How does a binder grip a surface where greasy side chains lie among charged ones? Nonpolar groups favor burial, while charges and backbone groups need partners to replace the water they lose. A site formed by strands, a helix and loops poses this problem on a UPF0033 domain-containing protein from Alphaproteobacteria.

Target sequence: MTARHRHFLDATGLVCPLPVLRARKVLQHMPEGAMLCITVTDDKAPRDFEDFCRDGGHKLESVTPVMDGIEIVILCGPKPPEEKEIAR

Starting nanobody sequence: QVQLVESGGGSVQAGGSLRLSCAASGNISSLNAMGWFRQGPGKEREGVASILLKIDWTYYTDSVKGRFTISQDNAKNTIYLQMNSLKPEDTAMYFCAGMVNKGVPINSPSGYNYWGRGTQVTVSS

The predicted pose of the binder on its target:
């Protein structure tokens, strides 16, 4: 059985802007094409993640009602060129 | 356990507007999401717009963004689809659907348990 490259972030109990800030840190270290599964309880979070994904070049794949809140799945987009220039 | 009744379909010229309604009855407290799906002639059924009822978060398929708006009236247990700037390509049978499941994305038709009979929307050139 082959598992997809999935990363998980528990952001339950956190309020704006913390879920997005935590997700941004995790995504910085993820490869392009990997998925981040985030559980949130803040009702504003899905809209915040829509804006974050649009601005950051990620894709919001799904929003799912779950027992402990809402699960948001993000497909990690291409890395910005500045990471390569910093490393030179 | 949940009945869904669509209304508001009809014929309109391209560029026109229609508003669909879907009234839910029965065990409606069990619903987590509702949505609109459509099926055109010779085509597979596709998602149009969905709403996560508790938080009023909305999803739209790309082809309708900016033209269609899903909304809810909690007092009437009803969702609406305002369809503006209609195109002949929007011609389809439109279905209301309700989801009681958890663990399935609201943009996935496979998670929807209840379906209305549909209302026809026809957009002429």
């Amino acid at each position: 059985m082959t598992a997809r490259h999935r990363h998980f972030l528990d952001a339950t109990g956190l309020v704006c802007p913390l879920p997005v800030l935590r997700a941004r840190k995790v995504l910085q270290h993820m490869p392009e094409g990997a998925m981040l599964c985030i559980t949130v309880t803040d009702d504003k979070a899905p809209r915040d993640f829509e804006d974050f994904c649009r601005d950051g070049g990620h894709k919001l794949e799904s929003v799912t009602p779950v027992m402990d809140g809402i699960e948001i799945v993000i497909l990690c987009g291409p890395k910005p060129p500045e990471e390569k220039e910093i490393a030179r | 356990q949940v009945q869904l009744v669509e209304s508001g379909g009809g014929s309109v010229q391209a560029g026109g507007s229609l508003r669909l309604s879907c009234a839910a009855s029965g065990n409606i407290s069990s619903l987590n999401a509702m949505g609109w799906f459509r099926q055109g002639p010779g085509k597979e059924r596709e998602g149009v717009a969905s709403i996560l009822l508790k938080i009023d978060w909305t999803y739209y398929t790309d082809s309708v963004k900016g033209r269609f708006t899903i909304s809810q009236d909690n007092a009437k247990n009803t969702i609406y689809l305002q369809m503006n700037s209609l195109k002949p390509e929007d011609t389809a049978m439109y279905f209301c659907a309700g989801m009681v499941n958890k663990g399935v994305p609201i943009n996935s038709p496979s998670g929807y348990n209840y379906w209305g009979r549909g209302t026809q929307v026809t957009v002429s050139s």

All structures and binding outcomes here come from computer prediction, not measurement. Numbering runs sequentially along each chain, without an antibody scheme. Substitutions are always in the nanobody, and each variant is built on and compared with the template, the best design so far.

Q: Asn32, in CDR1, rests against target Pro65. What does Asn32→Leu do?

A: It is predicted to stabilize the complex and becomes the template. Leucine keeps the same partner, and its hydrocarbon side chain probably suits the proline ring better than a polar amide does.

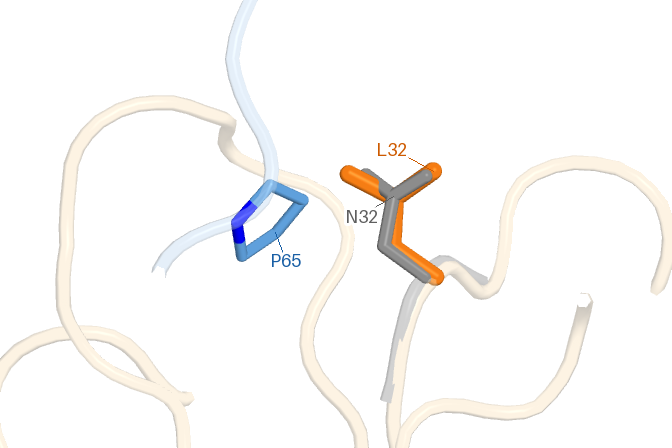
Asn32→Leu beside target Pro65, with the old side chain gray, the new one orange and the target blue. In every panel, a dashed line is a polar contact in that particular model; the text goes by what most predictions agree on, which may be fewer bonds.

Q: Thr58 in CDR2 grazes target Glu50, and Asn107 in CDR3 grazes target Glu61. What follows from Thr58→Ala + Asn107→Ser?

A: The pair is predicted to be strongly advantageous, and both substitutions join the template. Ala58 still only brushes Glu50 and Ser107 has no lasting contact, but binder Trp57 now meets target Arg47. Smaller side chains may let the loops settle differently, though neither substitution can be credited alone.

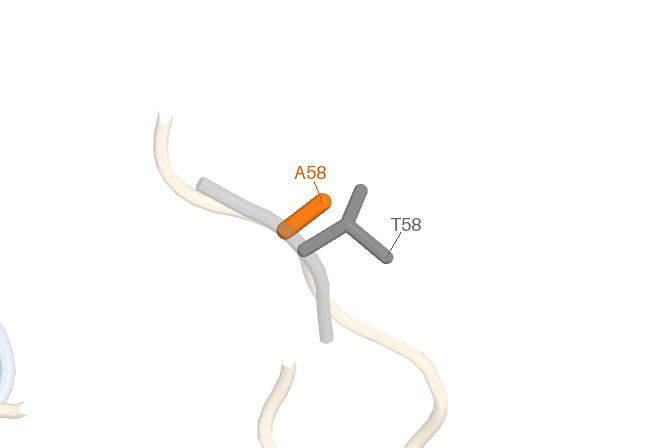
Thr58→Ala, with no target residue near enough to draw.

Q: In CDR3, Lys102 lies against target Pro65 and Val66, and Pro105 against target Ser62. How does Lys102→Trp + Pro105→Val fare?

A: It is predicted to destabilize the complex severely and is dropped. The old contacts persist and Trp102 adds target Met67, so contacts do not explain the loss. Removing proline's backbone constraint or accommodating the bulky indole could be costly.

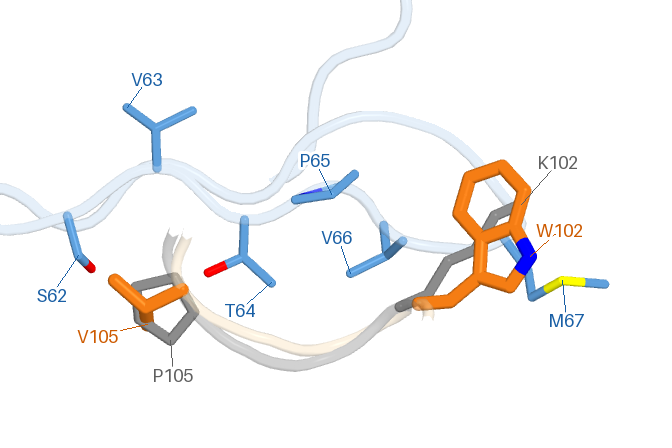
Lys102→Trp + Pro105→Val along target residues Ser62 to Met67.

Q: Ile55 in CDR2 touches target Asp43 and Pro46, while Gly103 in CDR3 forms a backbone-to-backbone hydrogen bond with target Pro65. What about Ile55→Lys + Gly103→Ser?

A: The prediction is heavy damage, so the template stands. Lys55 forms a salt bridge with Asp43 and reaches target Ile70 but leaves Pro46, and Ser103 keeps the backbone bond. An exposed salt bridge may poorly repay lost nonpolar packing, although the serine could also be responsible.

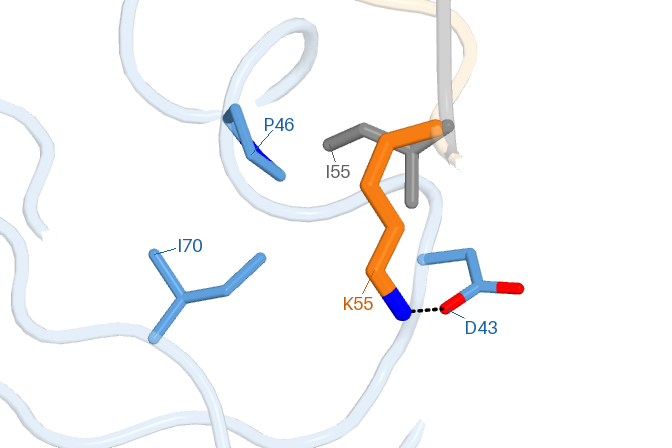
Ile55→Lys near target Asp43, Pro46 and Ile70.

Q: Leu52 in CDR2 sits against target Pro65, and Val104 in CDR3 skims target Thr64 and Pro65. What comes of Leu52→Phe + Val104→Leu?

A: This variant is predicted to destabilize the complex and is set aside. Phe52 extends its reach to target Val63 and Ile70, while Leu104 stays marginal. Touching more residues need not mean fitting better, and the ring may crowd this patch.

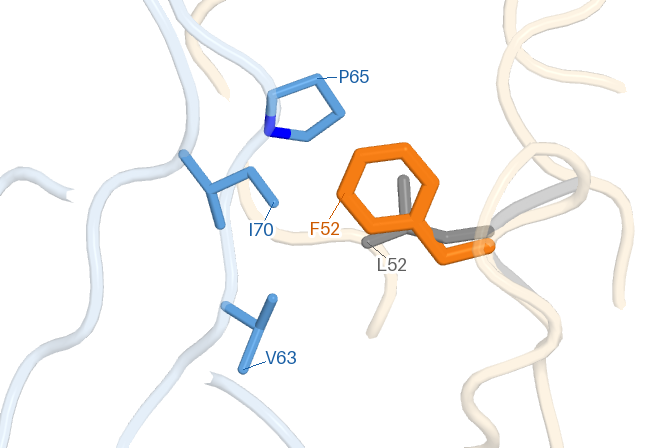
Leu52→Phe among target Val63, Pro65 and Ile70.

Q: Pro105 contacts target Ser62. Its CDR3 neighbor Ile106 hydrogen-bonds to target Val63, backbone to backbone, and leans on target Pro65. What happens with Pro105→Tyr + Ile106→Gly?

A: The pair is predicted to be very damaging and is discarded. No reliable binding arrangement emerges, so new contacts cannot be read. Losing both a rigid proline and a nonpolar side chain plausibly loosens the segment that pairs with the target strand.

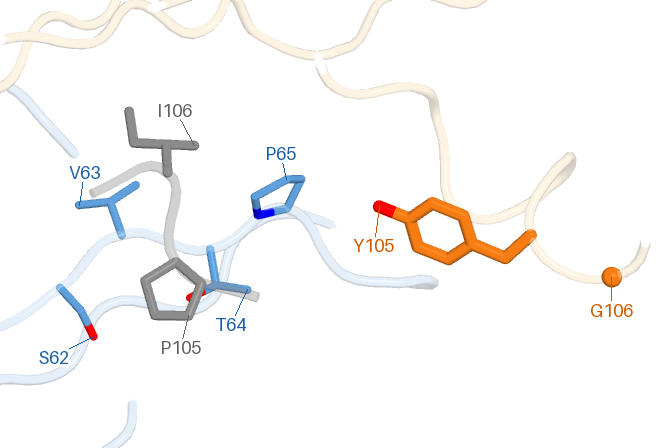
Pro105→Tyr + Ile106→Gly laid onto the template's pose, beside target Ser62 to Pro65.

Q: Lys102 contacts target Pro65 and Val66, whereas Ser110 in CDR3 has no regular partner. What is the effect of Lys102→Arg + Ser110→Glu?

A: Both are predicted to be tolerated together, with no clear gain, and the template stays. Arg102 keeps the packing and adds a hydrogen bond to the Val66 backbone, while Glu110 remains unengaged. That bond may merely replace one with water.

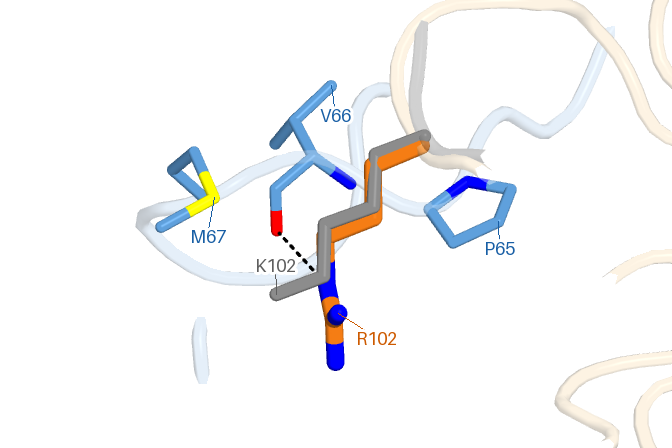
Lys102→Arg beside target Pro65, Val66 and Met67.

Q: Gly103 bonds through its backbone to target Pro65. How does Gly103→Thr compare?

A: A large destabilization is predicted, and glycine is retained. The hydrogen bond survives, but binder Ile106 loses its contact with Pro65. Threonine branches close to the backbone and may distort the loop.

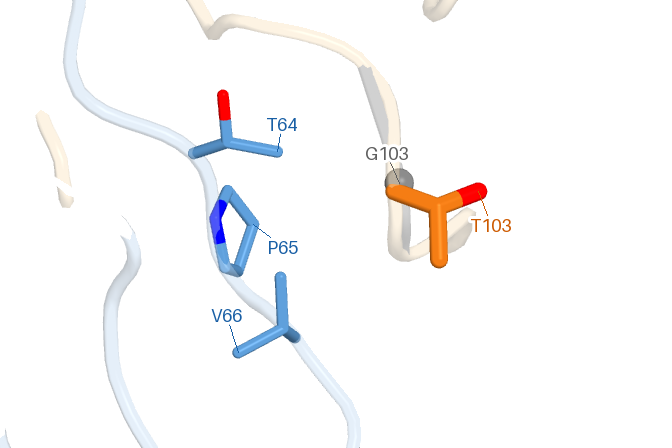
Gly103→Thr next to target Thr64, Pro65 and Val66.

Q: Lys102 lies along target Pro65 and Val66. What does Lys102→Tyr bring?

A: Predicted stability is essentially unchanged, so lysine remains. Tyrosine holds both contacts and adds target Met67. The positive charge therefore seems dispensable, and an aromatic ring is not harmful in itself here.

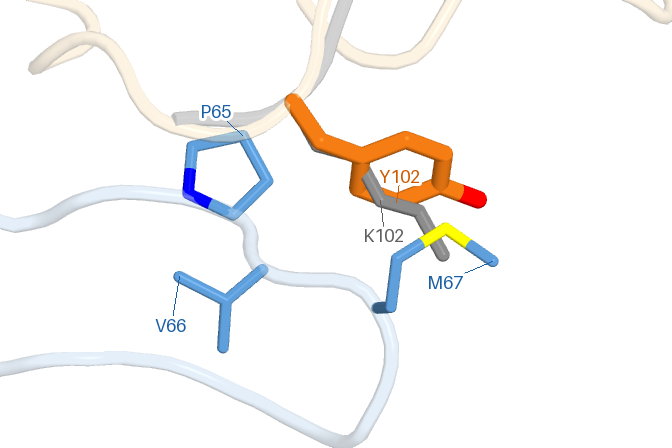
Lys102→Tyr against target Pro65, Val66 and Met67.

Q: Asp56 in CDR2 has no persistent target contact. What does the charge reversal Asp56→Lys do?

A: It is predicted to be tolerated without benefit and is not adopted. Lysine finds no partner either, suggesting that this side chain faces solvent.

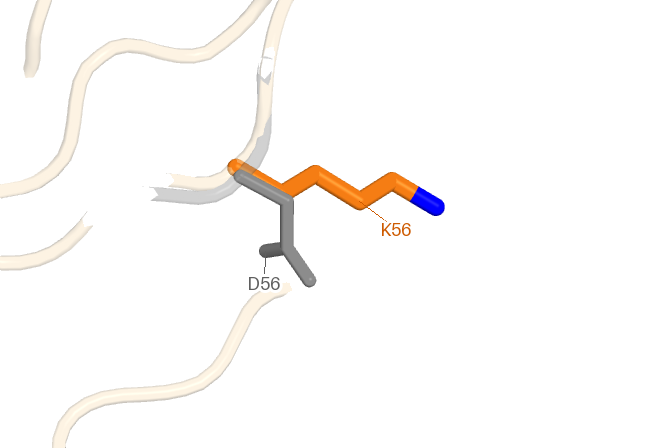
Asp56→Lys, with no target residue within drawing distance.

Q: Leu52 and the CDR3 residue Met99 both press on target Pro65. Where does Leu52→Ile + Met99→Ile lead?

A: The complex is predicted to be greatly destabilized, and neither substitution is kept. Ile52 still meets Pro65, but Ile99 disengages. Binder Lys102 loses Pro65 and Val66, and binder Trp57 loses target Arg47, although binder Ile55 gains target Ile70. Branching near the backbone at either position may upset the packing of both loops.

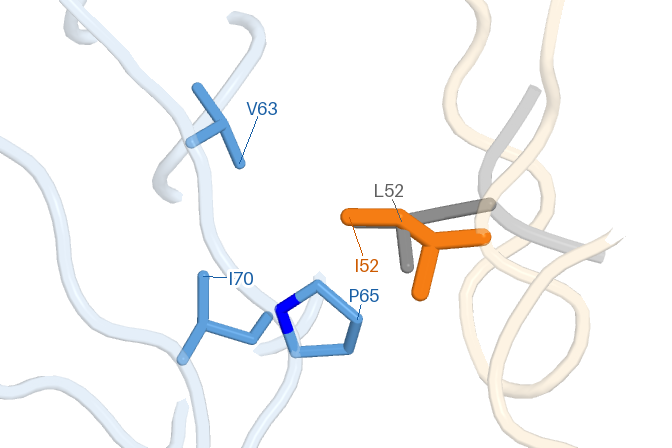
Leu52→Ile near target Val63, Pro65 and Ile70.

Q: Ile106 pairs with the backbone of target Val63 and packs against target Pro65. What results from Ile106→Phe?

A: This substitution is predicted to be highly damaging, so isoleucine stays. Phe106 preserves the hydrogen bond but packs against Val63 instead of Pro65, which binder Leu32 also stops touching. Shape apparently matters here as well as hydrophobicity.

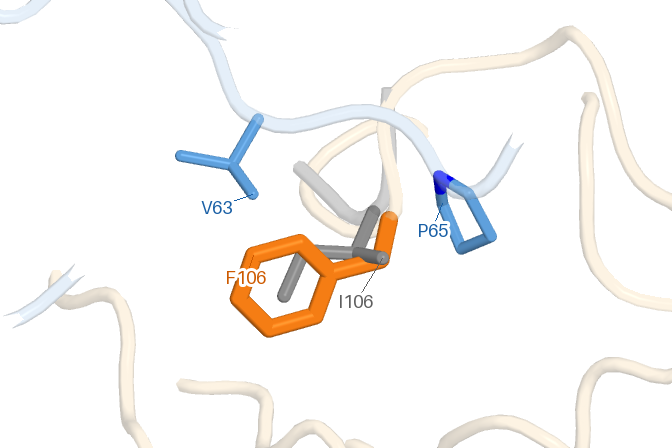
Ile106→Phe with target Val63 and Pro65.

Q: Gly103 makes its backbone bond to target Pro65. What does Gly103→Ser do on its own?

A: It is predicted to destabilize the complex and is rejected. The bond remains, so the loop may need a backbone shape that glycine adopts most easily. The loss is smaller than with Ile55→Lys + Gly103→Ser, suggesting that Lys55 carried its own cost.

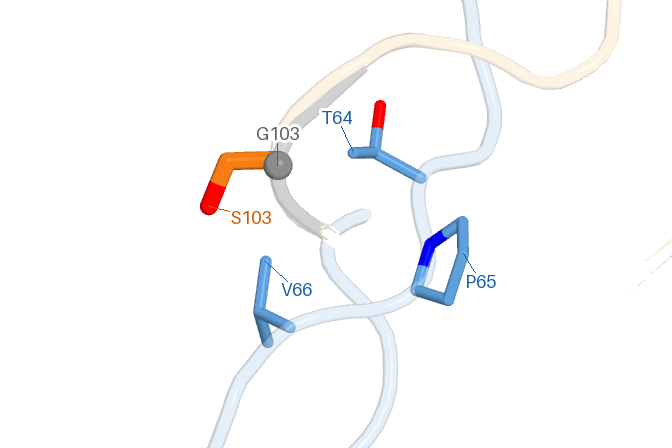
Gly103→Ser alongside target Thr64, Pro65 and Val66.

Q: Lys102 touches target Pro65 and Val66, and Gly103 bonds to Pro65. How does Lys102→Phe + Gly103→Leu turn out?

A: Damage is predicted, leaving the template in place. Phe102 adds target Met67, and Leu103 keeps the backbone bond and adds Val66, but binder Met99 leaves Pro65. Given the serine and threonine results, losing glycine is the likelier cause.

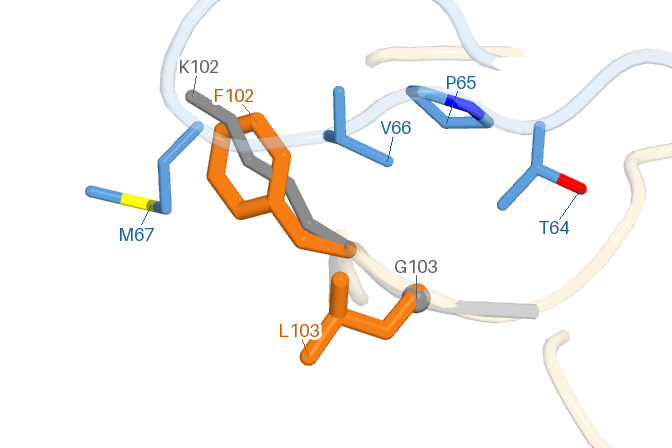
Lys102→Phe + Gly103→Leu along target Thr64 to Met67.

Q: Val104 brushes target Thr64 and Pro65, while Ile106 engages target Val63 and Pro65. What follows from Val104→Thr + Ile106→Glu?

A: The pair is predicted to destabilize the complex sharply and is abandoned. The nanobody finds no dependable placement. Burying a carboxylate against valine and proline would be expensive, though the threonine's share is unknown.

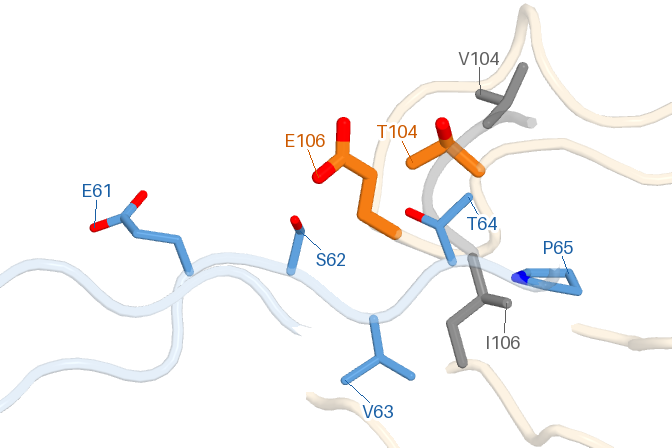
Val104→Thr + Ile106→Glu laid onto the template's pose, along target Glu61 to Pro65.

Q: Trp57 in CDR2 contacts target Pro46, Arg47 and Val63 and hydrogen-bonds to target Glu50. Val104 skims target Thr64 and Pro65. What does Trp57→Phe + Val104→Met do?

A: It is predicted to be advantageous and becomes the template. Phe57 keeps the packing and rests against Glu50 without the hydrogen bond, while Met104 stays peripheral. Binder Tyr59 now touches target Leu60 and hydrogen-bonds to the backbones of Leu60 and Glu61, though binder Leu32 leaves Pro65. The smaller ring may let CDR2 approach the strand, but the two substitutions are not separated.

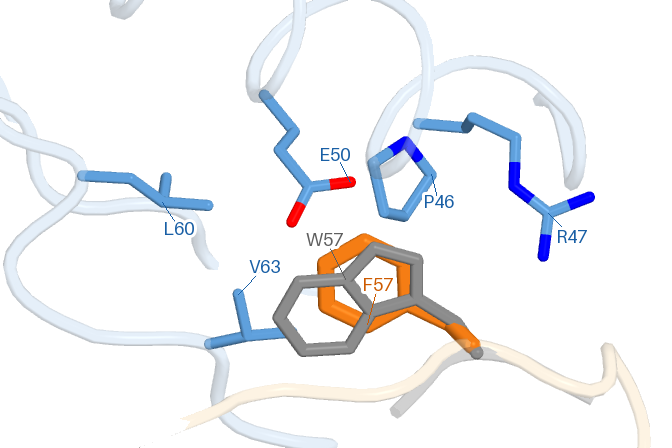
Trp57→Phe among target Pro46, Arg47, Glu50, Leu60 and Val63.

The best design overall carries Asn32→Leu + Trp57→Phe + Thr58→Ala + Val104→Met + Asn107→Ser. Its interface is modelled with confidence, and it is predicted to form a far more stable complex than the starting nanobody.

Final sequence: QVQLVESGGGSVQAGGSLRLSCAASGNISSLLAMGWFRQGPGKEREGVASILLKIDFAYYTDSVKGRFTISQDNAKNTIYLQMNSLKPEDTAMYFCAGMVNKGMPISSPSGYNYWGRGTQVTVSS

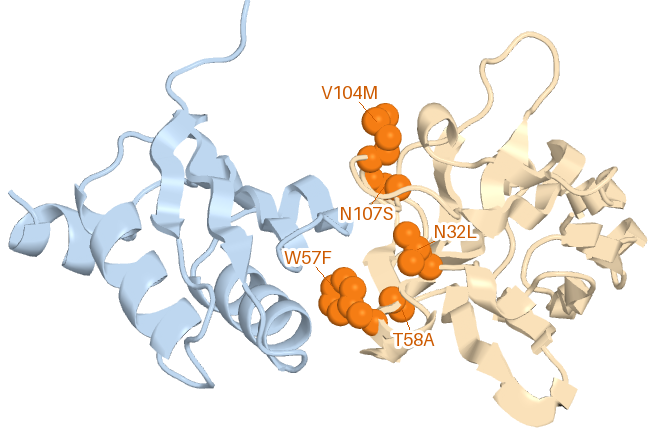
The whole final complex, with the target pale blue, the binder pale orange and side chains that differ from the start as orange spheres.

The predictions favor a binder whose CDR3 pairs with the backbone of target Val63 and Pro65, using isoleucine at 106 and glycine at 103, with Pro105 beside target Ser62. They favor aliphatic packing around target Pro65, supplied by Leu52, Met99 and Ile106. Leucine also beats asparagine at 32, although its contact does not persist.

In CDR2, the favored design places nonpolar Ile55 by target Asp43 and Pro46, an aromatic ring at 57 between the helix and target Val63, and Tyr59 at the backbone of target Leu60 and Glu61. Small residues at 58 and 107 are favored as a pair, while binder positions 56, 102 and 110 appear permissive.

The predictions argue against replacing Gly103 or Ile106 and, less certainly because the evidence comes from paired substitutions, against charge at 55 or changes to Leu52, Met99 and Pro105. Extra contacts alone bring no dependable predicted gain.